The target is an HxlR family transcriptional regulator from Actinomycetes, possibly a single domain of it.

Target sequence: MSNFDVFLSDCPARTTLGLIGNTWVAVVLVALGEQPRRYTALQARIGGISKKMLTQTLRDLERHGLVARPADHRYHLTELGRSLLDPIGALVRWAEEHTDELLDAQSVAR

Starting antibody Fv, with VH and VL each numbered sequentially: VH: EVQLVQSGGGLVKPGGSLRLSCAASGIFFSKSAMSWVRQAPGKGLEWVSVIDSDDNTEYADSVKGRFTISRDNSKNTLYLQMNSLRAEDTAVYYCARLKPPILPQRVFGYWGQGTLVTVSS VL: DIQMTQSPSSLSASVGDRVTITCRASQSVDGALNWYQQKPGKAPKLLIYAVYLLESGVPSRFSGSGSETEFTLTISSLHPDDFATYYCQQGNPSSPITFGQGTKVEIK

Co-folded model of the target and the binder:
């Protein structure tokens, strides 16, 4: 067995990066950063997310210890989940700031 | 760079009219939501009106029926037509562009430098 | 309509002080709470949106927190450039846009 397989096999940092790269993960984290929310309130706040996708996203975030749902049935960010708001916020800010340039590119390409 | 260049202010008598302009550059204007916000001398900020990318409009109660927000996408220019002006309309008027947010909300990301409107006898 | 009330209306502080400004909403703003800085003779500048997200170029000494109806803007260590008036604003799409009355931060 090569050392490469041992170091790359099931690497937690790469798994975490894969999770964070999901669009719905970023949107859910931002919405929960605003305030804790029940499932239906979270779906309504985000808009355009299916129940299947929201359920899967929340399960993934809970499995990674980023989101919790205590006895009050509201999803909230854990301390670890809240620590992700800085990098996610930077990505969100970039996307929001460059929307005009992206729209220009789409208009030219069409 | 985003620039919002305002014009059209001045002194007007009560009951008169003015049209404010806000010329935009560095943004995709036709897909932008735009707004007017005013500030009376020595006072706080007061939202006036908003127009979204589909040309749906909303107005503060204090200006409904007297003010009309509009835009010309071919000139990248936002307008505020102010009719039946009153002394309490005296303010610096700012045009602003709303951020295109990842979650629904209204946030003023870019602001013009303001145009003074004085309504006085 | 959602009324926004800031406290205090003004405060005096020294460079290096921690400053906290409170904004209260008459009903939930559903996370659509923003903060602006305005210096005399200038247009407002966005500092924070969505309760806690810093706008690009805003120093990390600024932070926002709160939920539902009560929110705070904190400046961890006041700089000379921070003497200004600060406004909160709710932007819930189902309600007319409203601002707090402002909080003036003056040099002591």
């Amino acid at each position: 067995m090569s050392n490469f397989d041992v170091f790359l096999s099931d690497c937690p940092a790469r798994t975490t990066l894969g999770l964070i790269g999901n669009t719905w993960v970023a949107v859910v984290l931002v919405a929960l950063g605003e305030q804790p929310r029940r499932y239906t309130a979270l779906q309504a706040r985000i808009g355009g997310i299916s129940k299947k996708m929201l359920t899967q996203t929340l399960r993934d975030l809970e499995r990674h210890g980023l989101v919790a749902r205590p006895a009050d049935h509201r999803y909230h960010l854990t301390e670890l989940g809240r620590s992700l708001l800085d990098p996610i916020g930077a990505l969100v800010r970039w996307a929001e700031e460059h929307t005009d340039e992206l729209l220009d590119a789409q208009s030219v390409a069409r | 760079e985003v620039q919002l260049v305002q014009s059209g202010g001045g002194l007007v008598k009560p009951g008169g009219s003015l049209r404010l302009s806000c010329a935009a550059s560095g943004i995709f204007f036709s897909k932008s939501a735009m707004s007017w916000v005013r500030q009376a001398p020595g006072k706080g900020l007061e939202w006036v009106s908003v127009i979204d990318s589909d040309d749906n409009t909303e107005y503060a109660d204090s200006v409904k029926g007297r003010f009309t927000i509009s835009r010309d996408n071919s000139k990248n220019t936002l307008y505020l037509q102010m009719n039946s002006l009153r002394a309490e309309d005296t303010a610096v008027y700012y045009c602003a562009r709303l951020k295109p947010p990842i979650l629904p909300q209204r946030v003023f990301g870019y602001w013009g430098q303001g145009t003074l409107v004085t309504v006085s006898s | 309509d959602i009324q926004m009330t800031q406290s205090p209306s003004s405060l005096s502080a020294s460079v290096g002080d921690r400053v906290t400004i409170t904004c209260r909403a008459s009903q939930s703003v559903d996370g659509a709470l923003n903060w602006y800085q305005q210096k005399p003779g200038k247009a407002p500048k966005l500092l924070i949106y969505a309760v806690y997200l810093l706008e690009s170029g805003v120093p990390s000494r600024f932070s926002g927190s709160g939920s539902e109806t009560e929110f705070t803007l904190t400046i961890s260590s006041l700089h000379p450039d921070d003497f200004a008036t600060y406004y909160c604003q709710q932007g819930n799409p189902s309600s007319p846009i409203t601002f707090g009355q402002g909080t003036k931060v003056e040099i002591k």

All structures and binding effects described here are computed predictions, not measurements.

The first round mutates VH Leu103 to Phe and VL Ser28 to Gly. The leucine, in CDR-H3, rests against target Val30, Ala31, Arg45 and Ile46, while the CDR-L1 serine only grazes target Gln35. The pair is predicted to be damaging, and the starting design remains the parent. No reliable binding pose emerges. A rigid aromatic ring may fit poorly where leucine sat, though the glycine could also contribute.

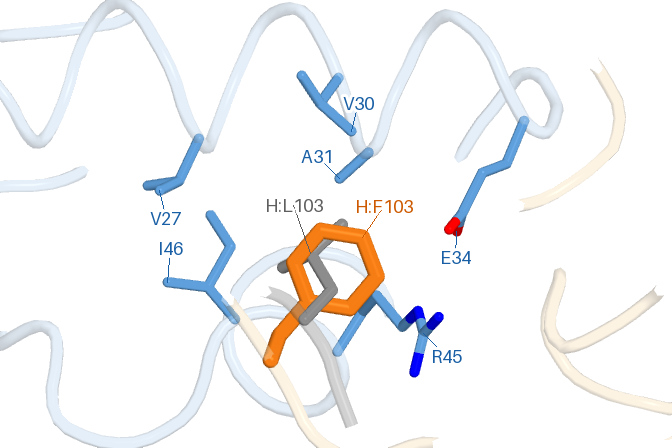
VH Leu103 to Phe near target Val30, Ala31, Arg45 and Ile46, with the old side chain gray, the new one orange and target residues blue. Throughout, dashed lines are the polar contacts of just the one model drawn; a bond that most other predictions lack is treated as absent in the text.

The second round changes VH Pro104 to Ala and VL Tyr52 to Glu. The proline's backbone hydrogen-bonds to target Arg45. The tyrosine, in CDR-L2, hydrogen-bonds to the backbone of target Val30 and lies against Gly33, Glu34 and Leu85. Computed binding goes down sharply, so both are dropped. The variant has no dependable pose. Glutamate would replace a broad ring with a negative charge near target Glu34, and alanine may loosen CDR-H3.

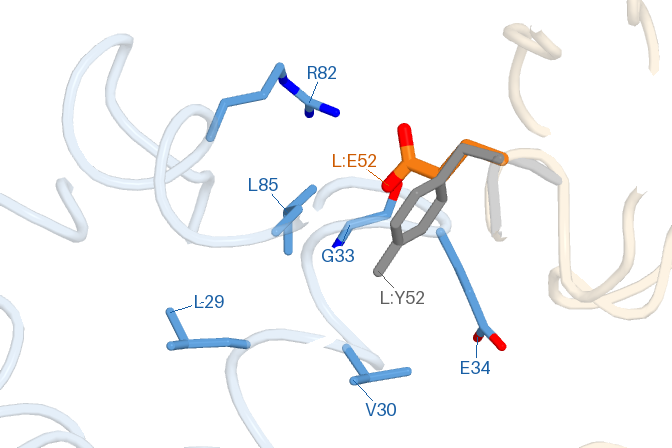
VL Tyr52 to Glu, overlaid on the parent's pose, near target Val30, Gly33, Glu34 and Leu85.

Next, VH Pro104, with its backbone bond to target Arg45, becomes Trp, and VL Leu53, lightly touching target Val30 and Gly89, becomes Thr. This variant ranks far worse and is discarded. Its placement on the target is uncertain. Both a small and a large replacement for the proline have now fared badly, suggesting that its ring shapes the loop, but neither was tried alone.

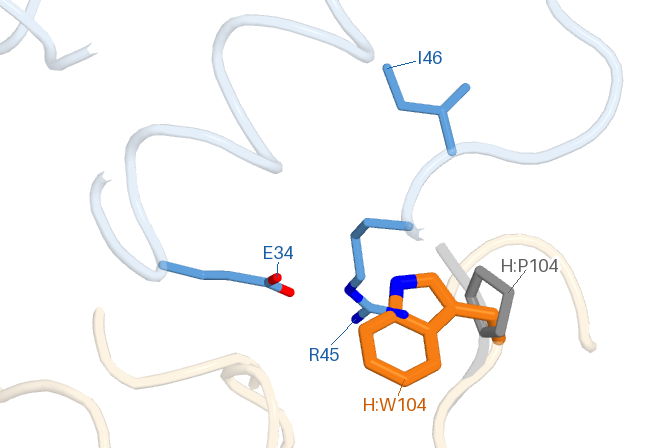
VH Pro104 to Trp, overlaid on the parent's pose, near target Glu34, Arg45 and Ile46.

Round four combines VH Pro100 to Ala, VH Leu103 to Ile and VL Ala50 to Ser. The proline leans on target Thr99, the leucine on the patch around target Val30, and the alanine on target Glu34. The modelled interface improves, and this becomes the parent. VL Ser50 adds a hydrogen bond to target Glu34, and VH Ile103 reaches Val27 in place of Ile46. VH Ala100 only brushes target Glu96, and VH Lys31 loses contact with target Leu103. The new hydrogen bond may help, but credit cannot be divided.

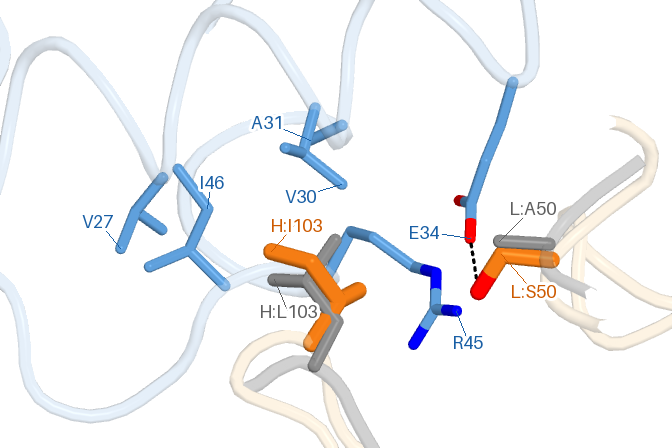
VH Leu103 to Ile and VL Ala50 to Ser near target Val27, Val30, Ala31, Glu34, Arg45 and Ile46.

Round five mutates VL Asp30 to Gln, Gly31 to His and Leu54 to Tyr. The aspartate forms a salt bridge with target Arg37 and backbone hydrogen bonds with Arg37 and Arg45. The glycine skims those arginines and target Glu34 and Gln35, and the leucine's backbone bonds to target Arg93. These mutations are predicted to diminish binding greatly, and none is kept. The pose is unresolved. Glutamine cannot make the salt bridge, and histidine may crowd a close approach.

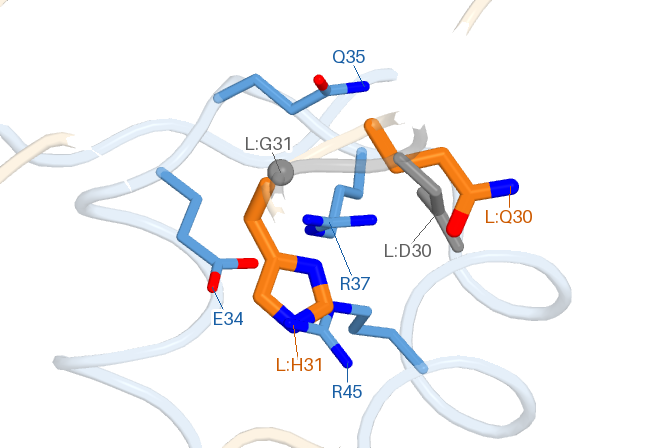
VL Asp30 to Gln and Gly31 to His, overlaid on the parent's pose, near target Glu34, Gln35, Arg37 and Arg45.

In round six, VH Ile27 and VL Tyr52 both become Lys. The isoleucine, in CDR-H1, has marginal contact with target Asp100, and the tyrosine still covers target Gly33, Glu34 and Leu85. The modelled interface deteriorates severely, and the parent stands. Again no trustworthy pose forms. Neither charge has fared well at VL 52, which hints that this site needs a ring, although each came with another mutation.

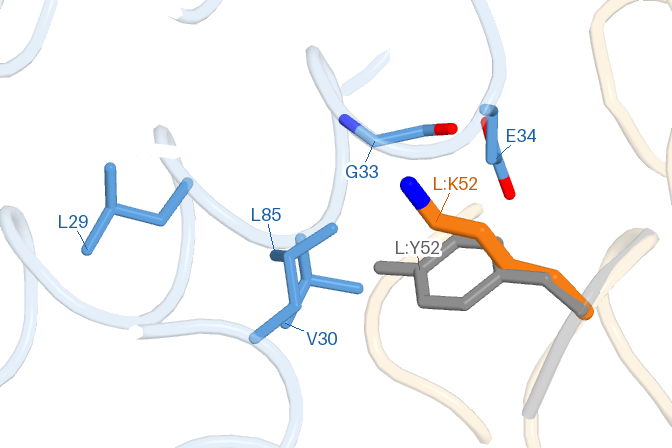
VL Tyr52 to Lys, overlaid on the parent's pose, near target Val30, Gly33, Glu34 and Leu85.

Round seven takes VL Tyr52 to Trp and VL Glu55 to Gln. The tyrosine has the same contacts as before, and the glutamate sits close to the like charge of target Glu97. The pair is predicted to be advantageous and is carried forward. Tryptophan keeps the hydrogen bond to the target Val30 backbone and extends the packing to Val30 and Gly89. Glutamine removes the charge conflict and just touches target Arg93. Wider coverage of the helices, reduced repulsion or both could explain the gain.

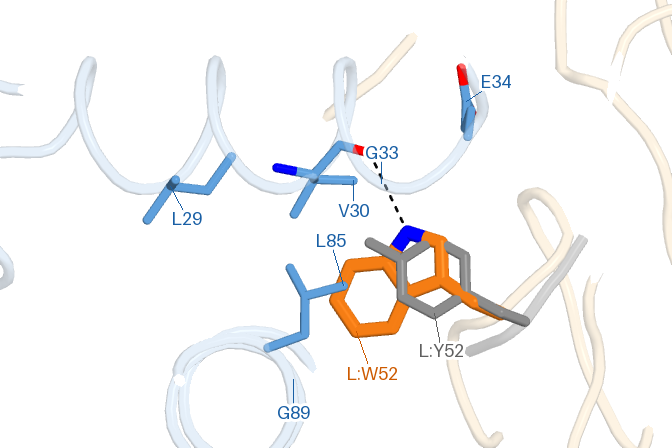
VL Tyr52 to Trp near target Val30, Gly33, Glu34, Leu85 and Gly89.

Round eight changes VH Phe28 to His and VH Ala100 to Arg. The phenylalanine contacts target Asp100 and Leu103, with a backbone hydrogen bond to the former, while the alanine hardly reaches target Glu96. Computed binding goes up, giving a new parent. Histidine stays against target Asp100 and hydrogen-bonds to Asp104, and arginine forms a salt bridge with target Asp100. This acidic stretch of helix appears to suit hydrogen-bond donors and positive charge.

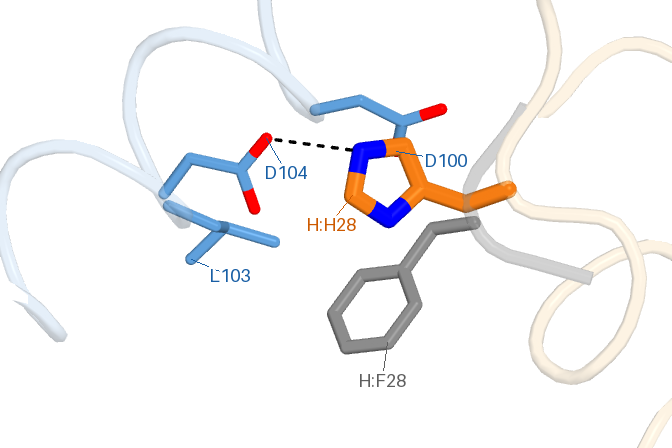
VH Phe28 to His near target Asp100, Leu103 and Asp104.

Round nine mutates VL Tyr49 to Ile and VL Ser50 to Tyr. The framework tyrosine touches and hydrogen-bonds to target Glu96, and the serine does the same with target Glu34. The variant ranks better and replaces the parent. VL Tyr50 takes over the bond to target Glu96 and packs against Val30, Glu34 and Glu96, while VL Ile49 keeps little contact. VH Arg100 gains packing and a hydrogen bond with target Thr99, and VH Ile102 settles against Glu96, though VH Lys99 loses its salt bridge there. The ring seems better placed at VL 50, where it spans two target helices.

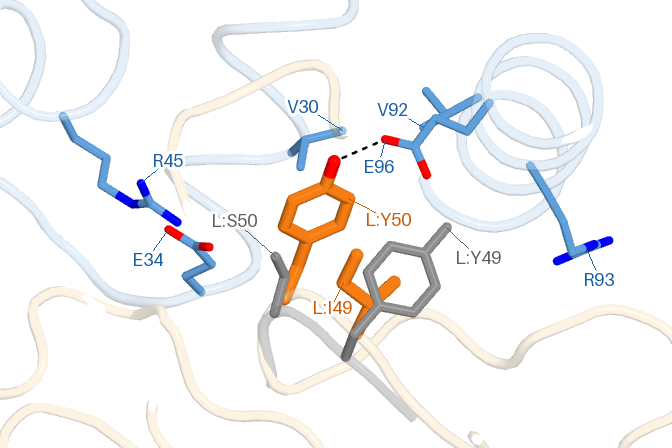
VL Ser50 to Tyr and Tyr49 to Ile near target Val30, Glu34, Val92 and Glu96.

Round ten returns VH Ile103 to Leu and changes VL Leu54 to Asp. The isoleucine now contacts target Val30, Ala31, Arg45 and Ile46, and the VL leucine bonds to target Arg93 through its backbone. The pair is predicted to be tolerated without benefit, so the parent stays. VH Leu103 reproduces the isoleucine's contacts. Aspartate keeps the backbone bond and adds a salt bridge to target Arg93, perhaps too exposed to water to matter.

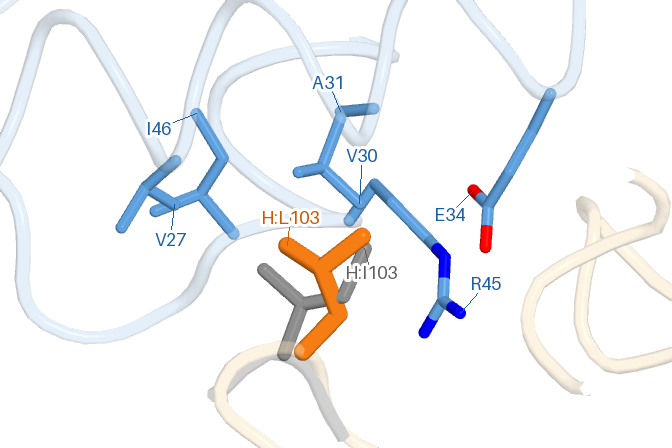
VH Ile103 to Leu near target Val30, Ala31, Arg45 and Ile46.

Round eleven repeats VH Ile103 to Leu and VL Leu54 to Asp and adds VH Lys99 to His, at a lysine now only glancing off target Glu96. Computed binding is essentially unchanged, and nothing is adopted. Histidine packs against and hydrogen-bonds to target Glu96, and the other two behave as before. With VL Tyr50 already bonded to that glutamate, another partner may add little.

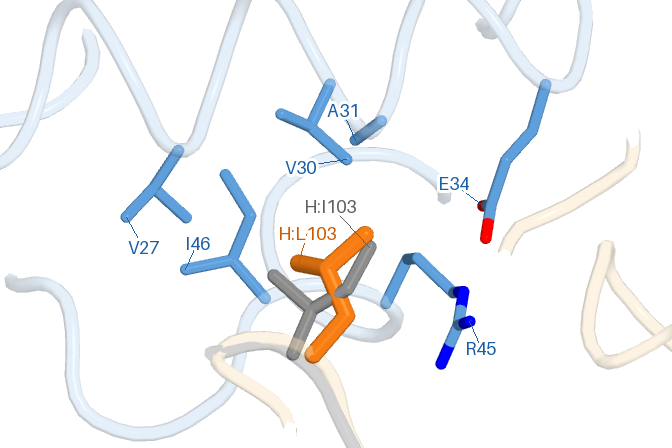
VH Ile103 to Leu beside target Val27, Val30, Ala31 and Ile46.

Round twelve pairs VH Lys99 to His, beside target Glu96, with VH Ile103 to Leu, on the Val30 patch. It ranks level with the parent, which is retained. Histidine again bonds to target Glu96, but VH Arg100 loses its hydrogen bond to target Thr99. Leucine and isoleucine look interchangeable here, probably because both offer a similarly sized nonpolar surface.

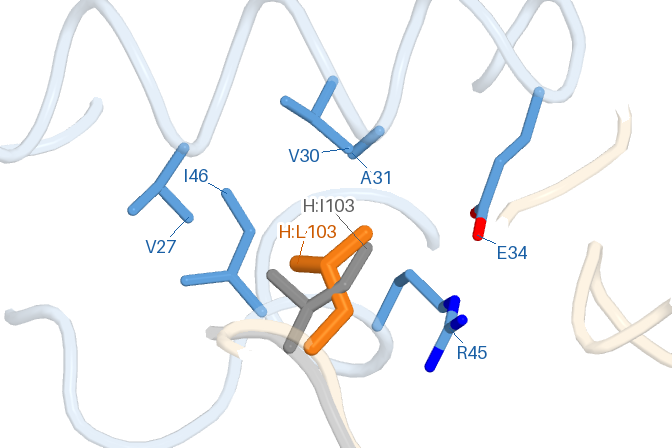
VH Ile103 to Leu with target Val30, Ala31, Glu34 and Arg45.

Round thirteen combines VH Lys99 to His with VL Leu54 to Asp, at the contacts with target Glu96 and Arg93 respectively. The modelled interface neither improves nor deteriorates appreciably, and the parent holds. Both new polar interactions form, while the bond from VH Arg100 to target Thr99 disappears again, possibly offsetting them.

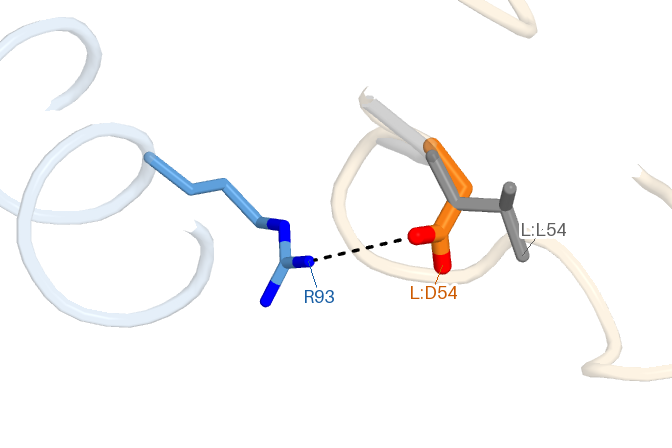
VL Leu54 to Asp beside target Arg93.

Round fourteen mutates VH Ile27 to Asn and VL Gly31 to Glu. The isoleucine grazes target Asp100, and the glycine lies lightly against target Glu34, Gln35, Arg37 and Arg45. The pair is predicted to be strongly damaging and is set aside. Yet asparagine hydrogen-bonds to target Asp104, and glutamate contacts Glu34 and bonds to Gln35. Meanwhile VH His28 loses its backbone bond to target Asp100, VH Arg100 its bond to Thr99, and VH Ile102 its packing against Val30. A side chain at VL 31 may disturb the fit, especially an acid beside target Glu34, or VH Ile27 may support its own loop.

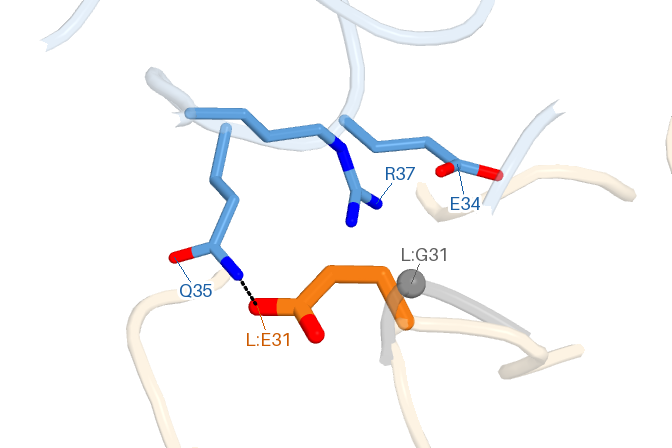
VL Gly31 to Glu near target Glu34, Gln35 and Arg37.

Round fifteen changes VH Asp55 to Gly and VL Leu54 to Asp. The CDR-H2 aspartate has no lasting target contact, and the leucine has its backbone bond to target Arg93. Computed binding barely moves, leaving the parent in place. Glycine also stays clear of the target, so this is the cleanest sign that the salt bridge from VL Asp54 to target Arg93, formed once more, adds little.

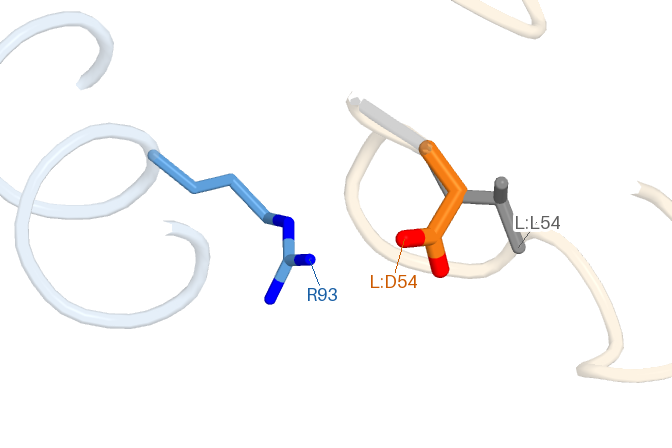
VL Leu54 to Asp with target Arg93.

Round sixteen takes VH Arg100 to His and VL Trp52 to Ser. The arginine engages target Thr99 and Asp100, and the tryptophan covers target Val30, Gly33, Glu34, Leu85 and Gly89. The variant ranks far worse and is not kept. Histidine hydrogen-bonds to target Asp100 but gives up the salt bridge and Thr99, and serine scarcely reaches target Gly33. Despite a few new contacts elsewhere, VL Leu53 leaves target Val92 and VL Ser56 loses a hydrogen bond to Glu97. Losing the large ring, the charge or both probably accounts for the drop.

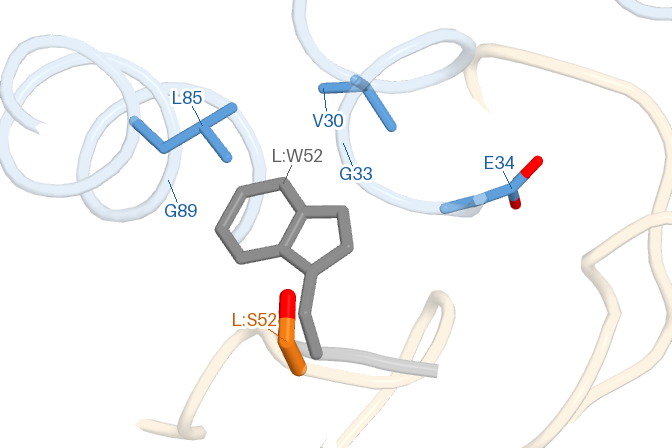
VL Trp52 to Ser near target Val30, Gly33, Glu34, Leu85 and Gly89.

The best design comes from round nine and ranks far better than the start, with a confidently modelled interface. It carries VH His28, Arg100 and Ile103, and VL Ile49, Tyr50, Trp52 and Gln55.

Final sequence: VH: EVQLVQSGGGLVKPGGSLRLSCAASGIHFSKSAMSWVRQAPGKGLEWVSVIDSDDNTEYADSVKGRFTISRDNSKNTLYLQMNSLRAEDTAVYYCARLKRPIIPQRVFGYWGQGTLVTVSS VL: DIQMTQSPSSLSASVGDRVTITCRASQSVDGALNWYQQKPGKAPKLLIIYVWLLQSGVPSRFSGSGSETEFTLTISSLHPDDFATYYCQQGNPSSPITFGQGTKVEIK

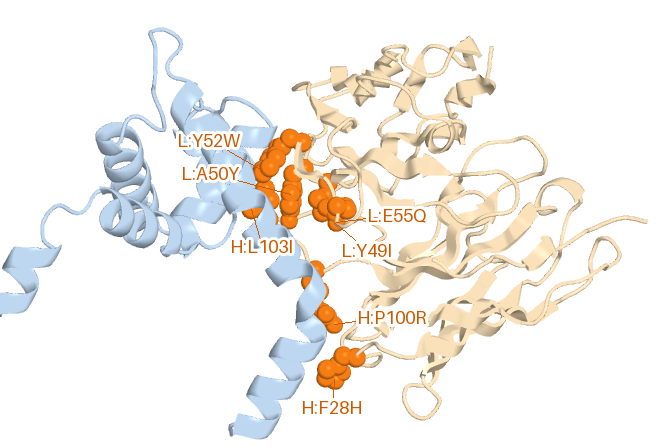
The final complex, with the target pale blue, the binder pale orange and side chains that differ from the start as orange spheres.

The predictions favor aromatic and aliphatic coverage of the target surface around Val30. That means tryptophan at VL 52 over target Gly33, Leu85 and Gly89, tyrosine at VL 50 between target Glu34 and Glu96, isoleucine at VH 102 against target Val27 and Val92, and isoleucine or leucine at VH 103 against target Ala31 and Ile46. Around this core they favor complementary polar groups: VH Arg97, Arg100 and His28 facing target Asp100 and Asp104, neutral VL Gln55 near target Glu97, and VL Asp30 and Glu68 facing target Arg37 and Arg74.

The predictions disfavor variants with a small or charged residue at VL 52, phenylalanine at VH 103, or replacements of VH Ile27, VH Pro104, VL Asp30 or VL Gly31, though each was tried only alongside other mutations. Extra polar contacts from VH 99 to target Glu96 or from VL 54 to target Arg93 bring no clear predicted gain.